Biochemist: How does a nanobody grip a helical surface where a run of glutamates lies beside exposed hydrophobic side chains? The target is a bacterial four-helix bundle protein.

Target sequence: MTQPSSKYDLEERTAQFGESVIILCRTIKQDSICSPIINQLIRSATSIGANYSEANAASSRKDFSNKIFICKKEAQETRHWLRMLRTALPSLAEPPEPIVSECQELTLIFQKITSSLRQNTGTLKIDKLKI

Starting nanobody: QVQLVESGGGLVQAGGSLRLSCAASESISSFKTMGWFRQAPGPEREFVATIRLSRGSTYYRNSVKGRFTISRDNAKNTVYLQMNNMKPEDTAVYYCAALGRGIYMPVDSADYWGQGTQVTVSS

Modelled complex:
């Protein structure tokens, strides 16, 4: 039984990450180069929390594991779109380093969860992951 | 409601140092992010530095990296900005800001703001 601390509520953390990406994107003046990148970035970033919420409602360990794998893939994709956005907007004077750093941390968290599930450990304590 | 109070502003010679403080009316551990912004003559505040309070990770505007350091003291509910090797272009009103839940704090998205403290760097 894992009892997450209030500091490490992963459902809330992933939701806040998506919100932060939306806020970043609202600061950007749209053009024909940035708009497609922003569309992909918002989709992948907000999908992390959506799939984690579905994992929490999973009906089986296999379903949970599948949803966590999707969370990891969406986090990896979000990292890619952040890199594309930085290239499209080299004049983003203060780059979204907190968002980039959080995206990397979420990727590592989901990698640790998927690795733990593959080793058939039945309980994962989220607050013991380094974050 | 949460109040943020800046102090430590003033006049300093180029090359000198100042330390700004931002005291919060409640525990700073209740915020996700705190930081400093500044506004020189012109239309927009600009990001200076932020600290993610859960981990202590710090982020800086490129023009201040290596000269400014953001830090915190949880026991005093205070965030600091140590400003070294100051330049005339650092002259601005400096604002403390906080987010309860977010990790990214562009100019107009902070939940709480201080009233600002003037910093003037003479050449």
């Amino acid at each position: 039984m894992t009892q997450p601390s209030s500091k490490y509520d992963l459902e809330e953390r992933t939701a806040q990450f998506g919100e932060s990406v939306i806020i970043l994107c609202r600061t950007i003046k749209q053009d024909s180069i940035c708009s497609p990148i922003i569309n992909q970035l918002i989709r992948s970033a907000t999908s992390i929390g959506a799939n984690y919420s579905e994992a929490n409602a999973a009906s089986s360990r296999k379903d949970f594991s599948n949803k966590i794998f999707i969370c990891k893939k969406e986090a990896q994709e979000t990292r890619h779109w952040l890199r594309m956005l930085r290239t499209a907007l080299p004049s983003l004077a203060e780059p979204p380093e907190p968002i980039v750093s959080e995206c990397q941390e979420l990727t590592l968290i989901f990698q640790k969860i998927t690795s733990s599930l593959r080793q058939n450990t039945g309980t994962l304590k989220i607050d013991k992951l380094k974050i | 409601q949460v109040q943020l109070v800046e102090s430590g502003g003033g006049l300093v010679q180029a090359g000198g140092s100042l330390r700004l403080s931002c005291a919060a009316s409640e525990s700073i551990s209740s915020f996700k992010t705190m930081g400093w912004f500044r506004q020189a003559p012109g239309p927009e505040r600009e990001f200076v530095a932020t600290i993610r309070l859960s981990r202590g990770s710090t982020y800086y505007r490129n023009s201040v990296k290596g000269r400014f350091t953001i830090s915190r003291d949880n026991a005093k509910n205070t965030v600091y900005l140590q400003m070294n090797n100051m330049k005339p272009e650092d002259t601005a009103v400096y604002y403390c800001a906080a987010l309860g839940r977010g990790i990214y704090m562009p100019v107009d998205s902070a939940d709480y703001w201080g009233q600002g403290t003037q910093v003037t760097v003479s050449s």

Structural biologist: It has to cover the greasy parts without burying unpaired charges. Every structure and outcome here is computed, and none is measured. Numbering runs sequentially along each chain, without an antibody scheme. The starting design is the first reference, and each variant is compared with the best so far.

Biochemist: What does R101K+I103L do in the binder's CDR3?

Structural biologist: R101 only grazes the target's E12 and Q16, while I103 rests against its E102. The pair is predicted to diminish binding. The variant has no reliable placement, so contacts cannot show which of these conservative edits is responsible.

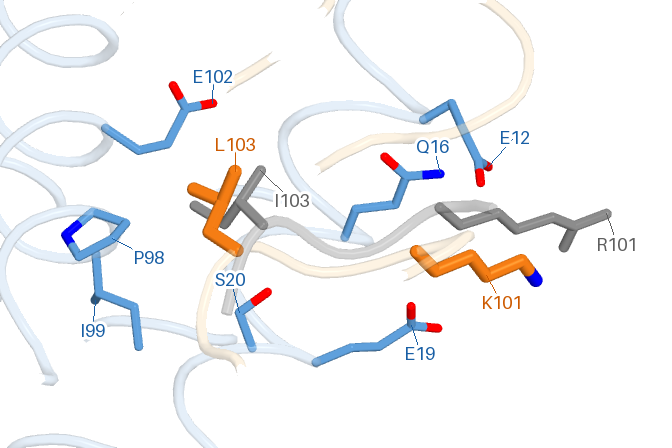
R101K+I103L is shown near the target's E12, Q16 and E102, with old side chains gray, new ones orange and target residues blue. Dashes in these pictures mark polar contacts in a single prediction; some don't hold up in repeat predictions, and the text doesn't count them.

Biochemist: And R55Y, in CDR2?

Structural biologist: R55 forms a salt bridge with the target's E105, lies against its I131 and hydrogen-bonds to that residue's backbone. Tyrosine is predicted to diminish binding greatly. No trustworthy complex emerges, plausibly because a neutral ring cannot replace the charge pairing.

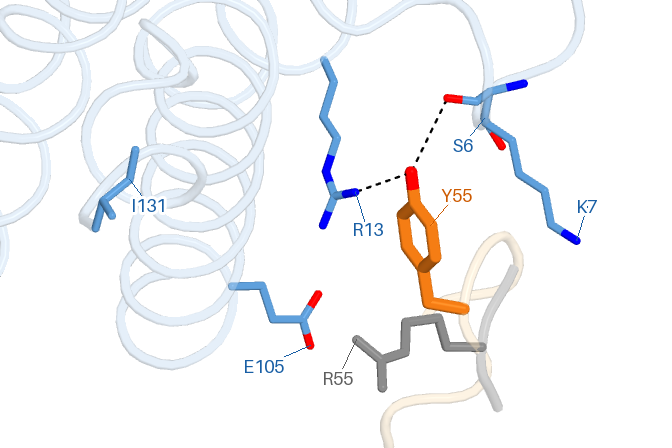
R55Y is shown with the target's R13, E105 and I131.

Biochemist: What about Y104F+P106S?

Structural biologist: In CDR3, Y104 contacts the target's L24 and I99, and P106 its I23 and T27. Together the edits are predicted to boost binding, and this variant becomes the reference. F104 adds the target's I23 to its contacts, while S106 only brushes I23, T27 and E94. A ring without a hydroxyl may suit this hydrophobic patch, and losing proline may relax the loop, but neither edit can take the credit alone.

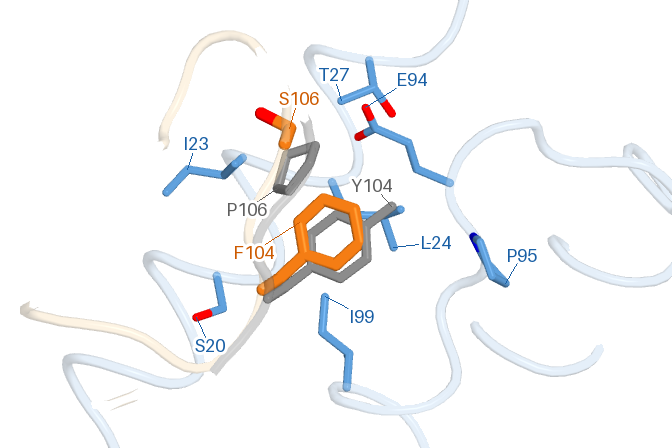
Y104F+P106S is shown with the target's I23, L24, T27 and I99.

Biochemist: How does L99H+F104Y compare?

Structural biologist: The binder's L99, in CDR3, has no lasting target contact, and F104 covers the patch just described. Predicted binding is essentially unchanged, so the reference stays. H99 skims the target's I23, and Y104 touches its L24, P96 and I99. The binder's R101 loses the contacts it now makes with E12 and Q16. Tyrosine seems tolerable, at least alongside H99.

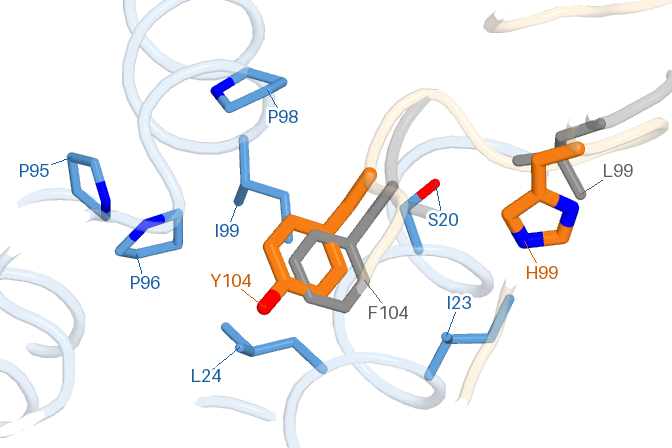
L99H+F104Y is shown with the target's I23, L24, P96 and I99.

Biochemist: What happens with Y59W?

Structural biologist: Y59, in CDR2, lies on the target's E97 and P98. Tryptophan leaves predicted binding about level and is not kept. It spreads across the target from E94 to P98 and hydrogen-bonds to the backbone of P95, yet the broader contact brings no evident gain.

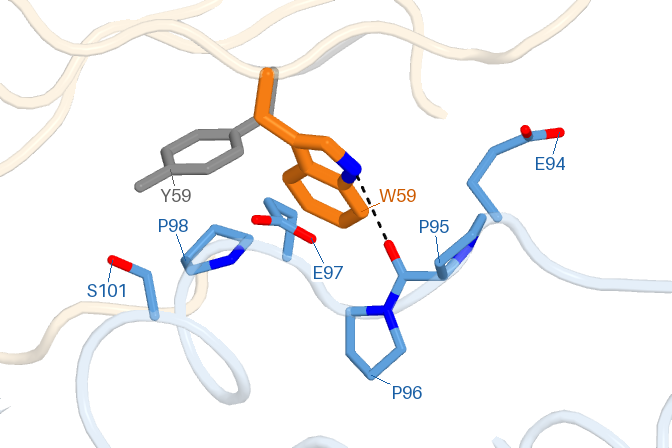
Y59W is shown with the target's E94 through P98.

Biochemist: And S106R?

Structural biologist: S106 sits lightly by the target's I23, T27 and E94. Arginine is predicted to diminish binding sharply. The binder's position becomes uncertain; perhaps a long, charged side chain cannot fit where proline and serine do, even with a glutamate nearby.

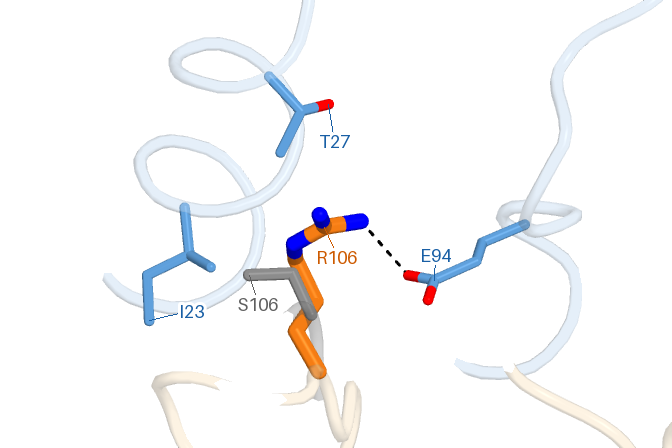
S106R is shown with the target's I23, T27 and E94.

Biochemist: What does Y59R+V107P give?

Structural biologist: Y59 leans on the target's E97 and P98, and V107, in CDR3, just reaches its E94. This combination is predicted to diminish binding severely, with no dependable docking. Losing the ring could be responsible, as could a proline constraining the loop.

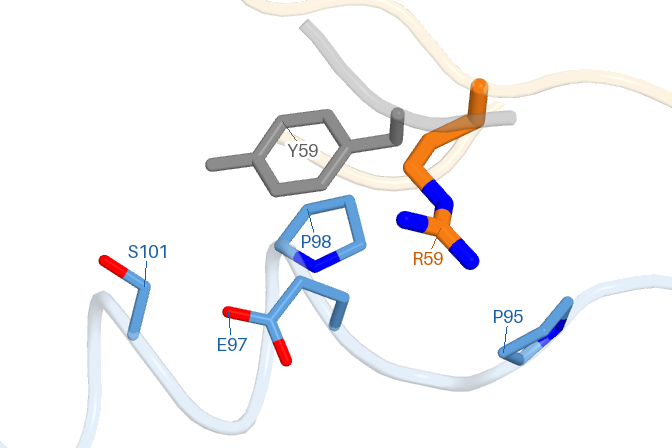
Y59R is shown with the target's E97, P98 and S101.

Biochemist: What about R101H+F104K?

Structural biologist: In the reference, R101 forms salt bridges with the target's E12 and E19 and rests on Q16, while F104 covers I23, L24 and I99. The edits are predicted to diminish binding greatly, and no convincing arrangement remains. Histidine is shorter and mostly neutral, and lysine would bring charge to a greasy patch, so either could hurt.

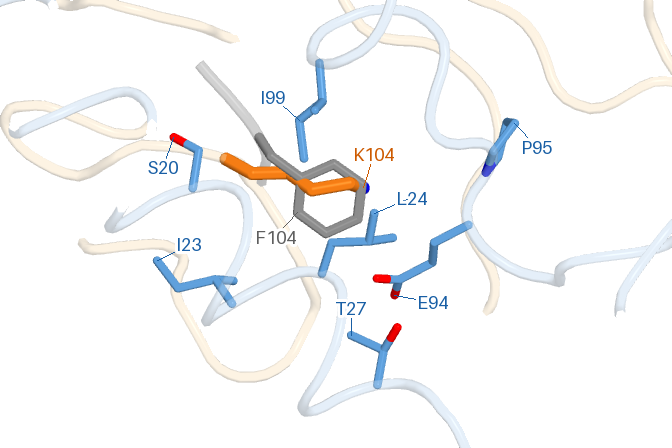
F104K is shown with the target's I23, L24 and I99, with the variant laid onto the earlier design's pose.

Biochemist: And R101N+S109L?

Structural biologist: R101 makes those same salt bridges, and S109, also in CDR3, touches the target's I23. This variant is predicted to diminish binding heavily. Its placement is unresolved. Asparagine lacks arginine's charge and reach, though crowding by leucine is another possible cause.

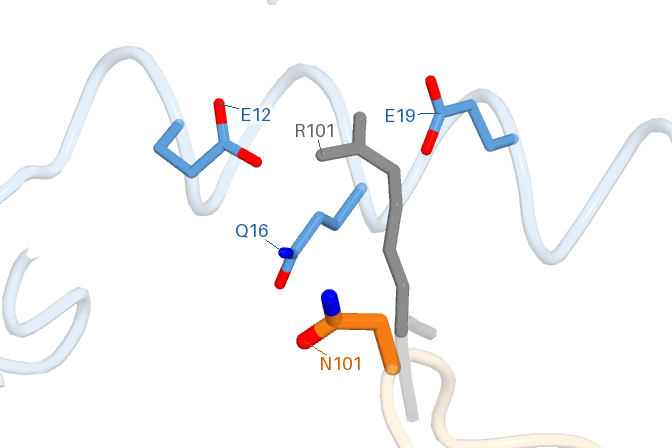
R101N is shown with the target's E12, Q16 and E19.

Biochemist: How does R52G+Y59F fare?

Structural biologist: R52, in CDR2, pairs with the target's E102 but also lies near its positively charged R13. Y59 contacts E97 and P98. Predicted binding holds about steady, and the reference stands. G52 makes no persistent contact, while F59 keeps the tyrosine's partners and adds the target's S101. Relief from repulsion may offset the lost salt bridge, or phenylalanine may compensate.

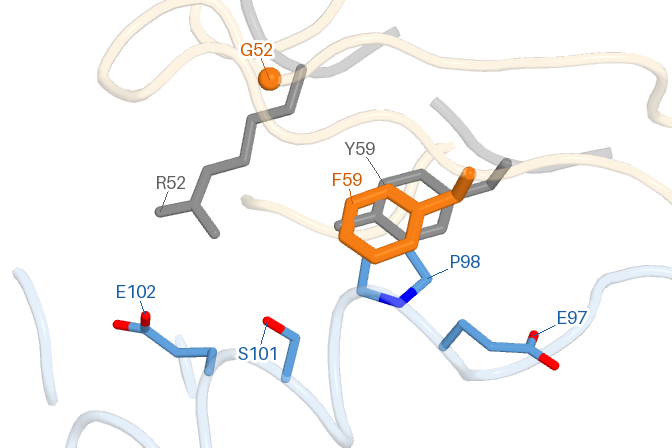
R52G+Y59F is shown with the target's E97, P98, S101 and E102.

Biochemist: What does I103V do?

Structural biologist: I103 lies against the target's I99 and E102, and its backbone hydrogen-bonds to S20. Valine is predicted to boost binding and is carried into the new reference. It keeps those contacts, while the binder's G102 gains a backbone hydrogen bond to the target's Q16 and F104 now touches S20. The smaller side chain may let the loop settle more closely against the helix.

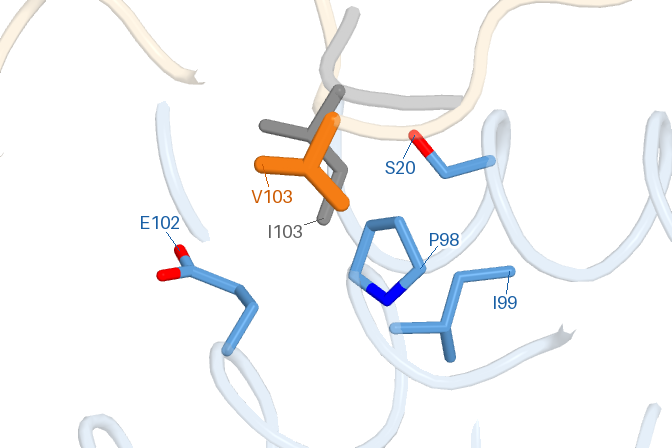
I103V is shown with the target's S20, I99 and E102.

Biochemist: And R52L?

Structural biologist: R52 now forms salt bridges with the target's E102 and E105, still close to R13. Leucine is predicted to diminish binding. It finds no stable contact, although the binder's V103 picks up the target's P98. The lost charge pairing may matter more in this reference, but the earlier glycine came with another edit, so the comparison is uncertain.

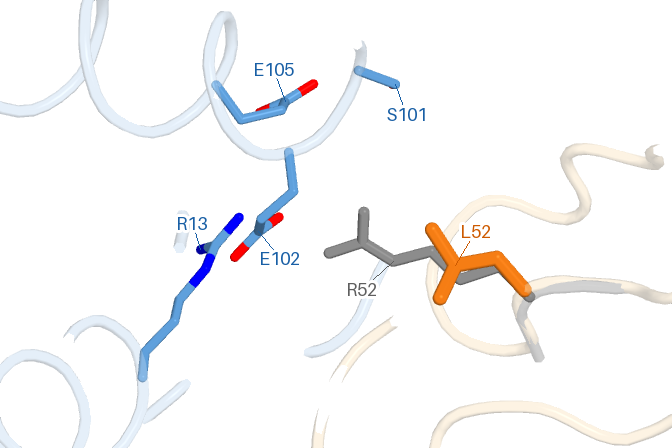
R52L is shown with the target's R13, E102 and E105.

Biochemist: What about R55L+F104V?

Structural biologist: R55 pairs with the target's E105, and F104 contacts its S20, I23, L24, E94 and I99. The pair is predicted to diminish binding drastically, leaving no credible binding geometry. It removes both a charge and a broad ring, and their effects cannot be separated.

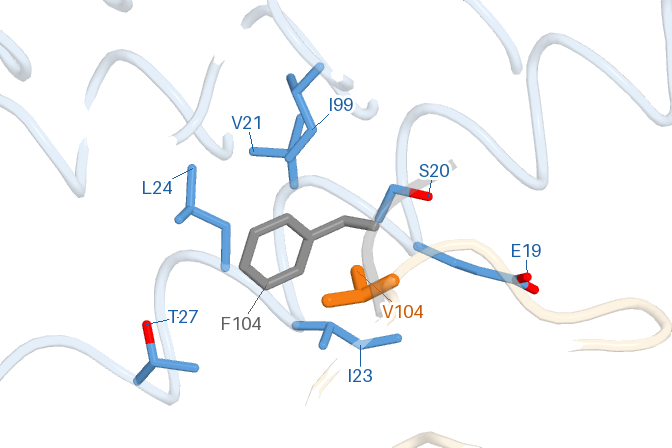
F104V is shown with the target's S20, I23, L24 and I99, with the variant laid onto the earlier design's pose.

Biochemist: How does Y59L compare?

Structural biologist: Y59 still rests on the target's E97 and P98. Leucine is predicted to diminish binding greatly. It touches the same residues, so the contacts do not explain the drop. Since tryptophan and phenylalanine appear tolerated, a flat aromatic face against the proline may be what counts.

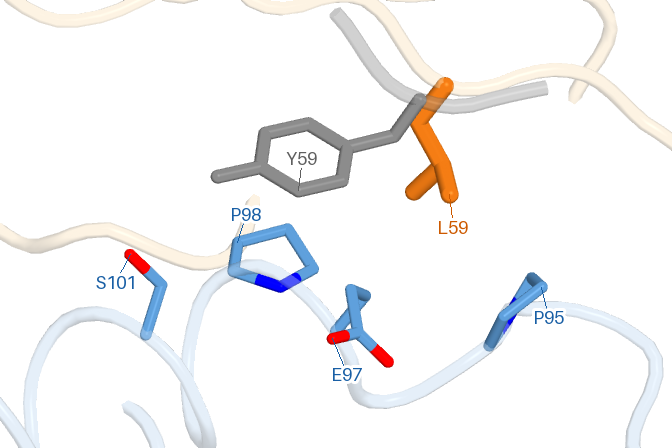
Y59L is shown with the target's E97 and P98.

Biochemist: And G100E+F104Y?

Structural biologist: G100, in CDR3, has no consistent target contact, while F104 spans the hydrophobic patch and reaches the target's E94. These edits are predicted to diminish binding. E100 finds no partner, and Y104 loses E94 but keeps the other contacts. Tyrosine seemed tolerable earlier, which casts suspicion on losing glycine's flexibility or adding negative charge near an acidic surface, though neither edit is isolated.

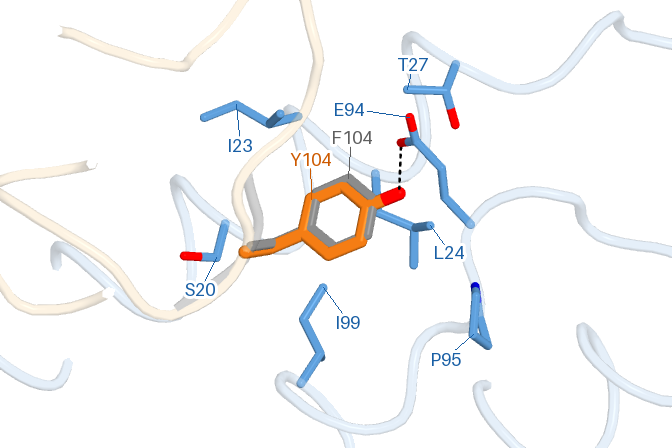
F104Y is shown with the target's I23, L24, E94 and I99.

Biochemist: Which design comes out best overall?

Structural biologist: The one carrying I103V+Y104F+P106S. It is predicted to boost binding greatly over the start, although its modelled interface is only moderately confident.

Final nanobody: QVQLVESGGGLVQAGGSLRLSCAASESISSFKTMGWFRQAPGPEREFVATIRLSRGSTYYRNSVKGRFTISRDNAKNTVYLQMNNMKPEDTAVYYCAALGRGVFMSVDSADYWGQGTQVTVSS

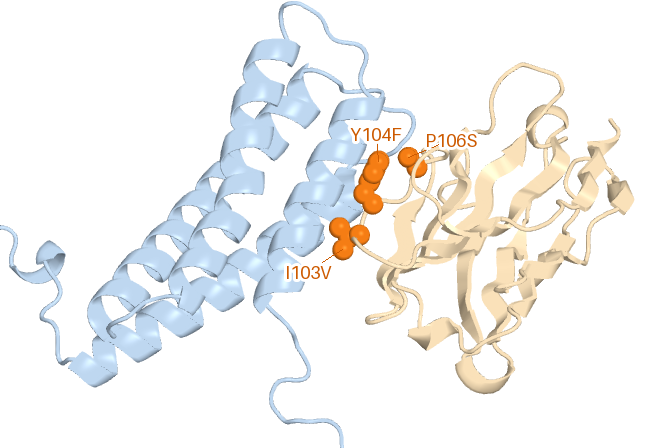
The whole final complex is shown with the target pale blue, the binder pale orange and side chains that differ from the start as orange spheres.

Biochemist: So what does this target want from a binder?

Structural biologist: The predictions favor aromatic rings on its hydrophobic spots and arginines by its glutamates. The binder's F104 covers the target's I23, L24 and I99, and an aromatic residue at binder position 59 suits E97 and P98. Valine at 103 is preferred to isoleucine, with the CDR3 backbone hydrogen-bonding to the target's Q16 and S20.

Around those contacts, the binder's R55 pairs with E105, R52 with E102 and E105, and R101 with E12 and E19. The case for R52 is mixed, and that for R101 rests on combined edits, as does the case against lysine or valine at 104. The clearest things to avoid are tyrosine at 55, leucine at 52 or 59, and arginine at 106, where a compact side chain appears to fit better.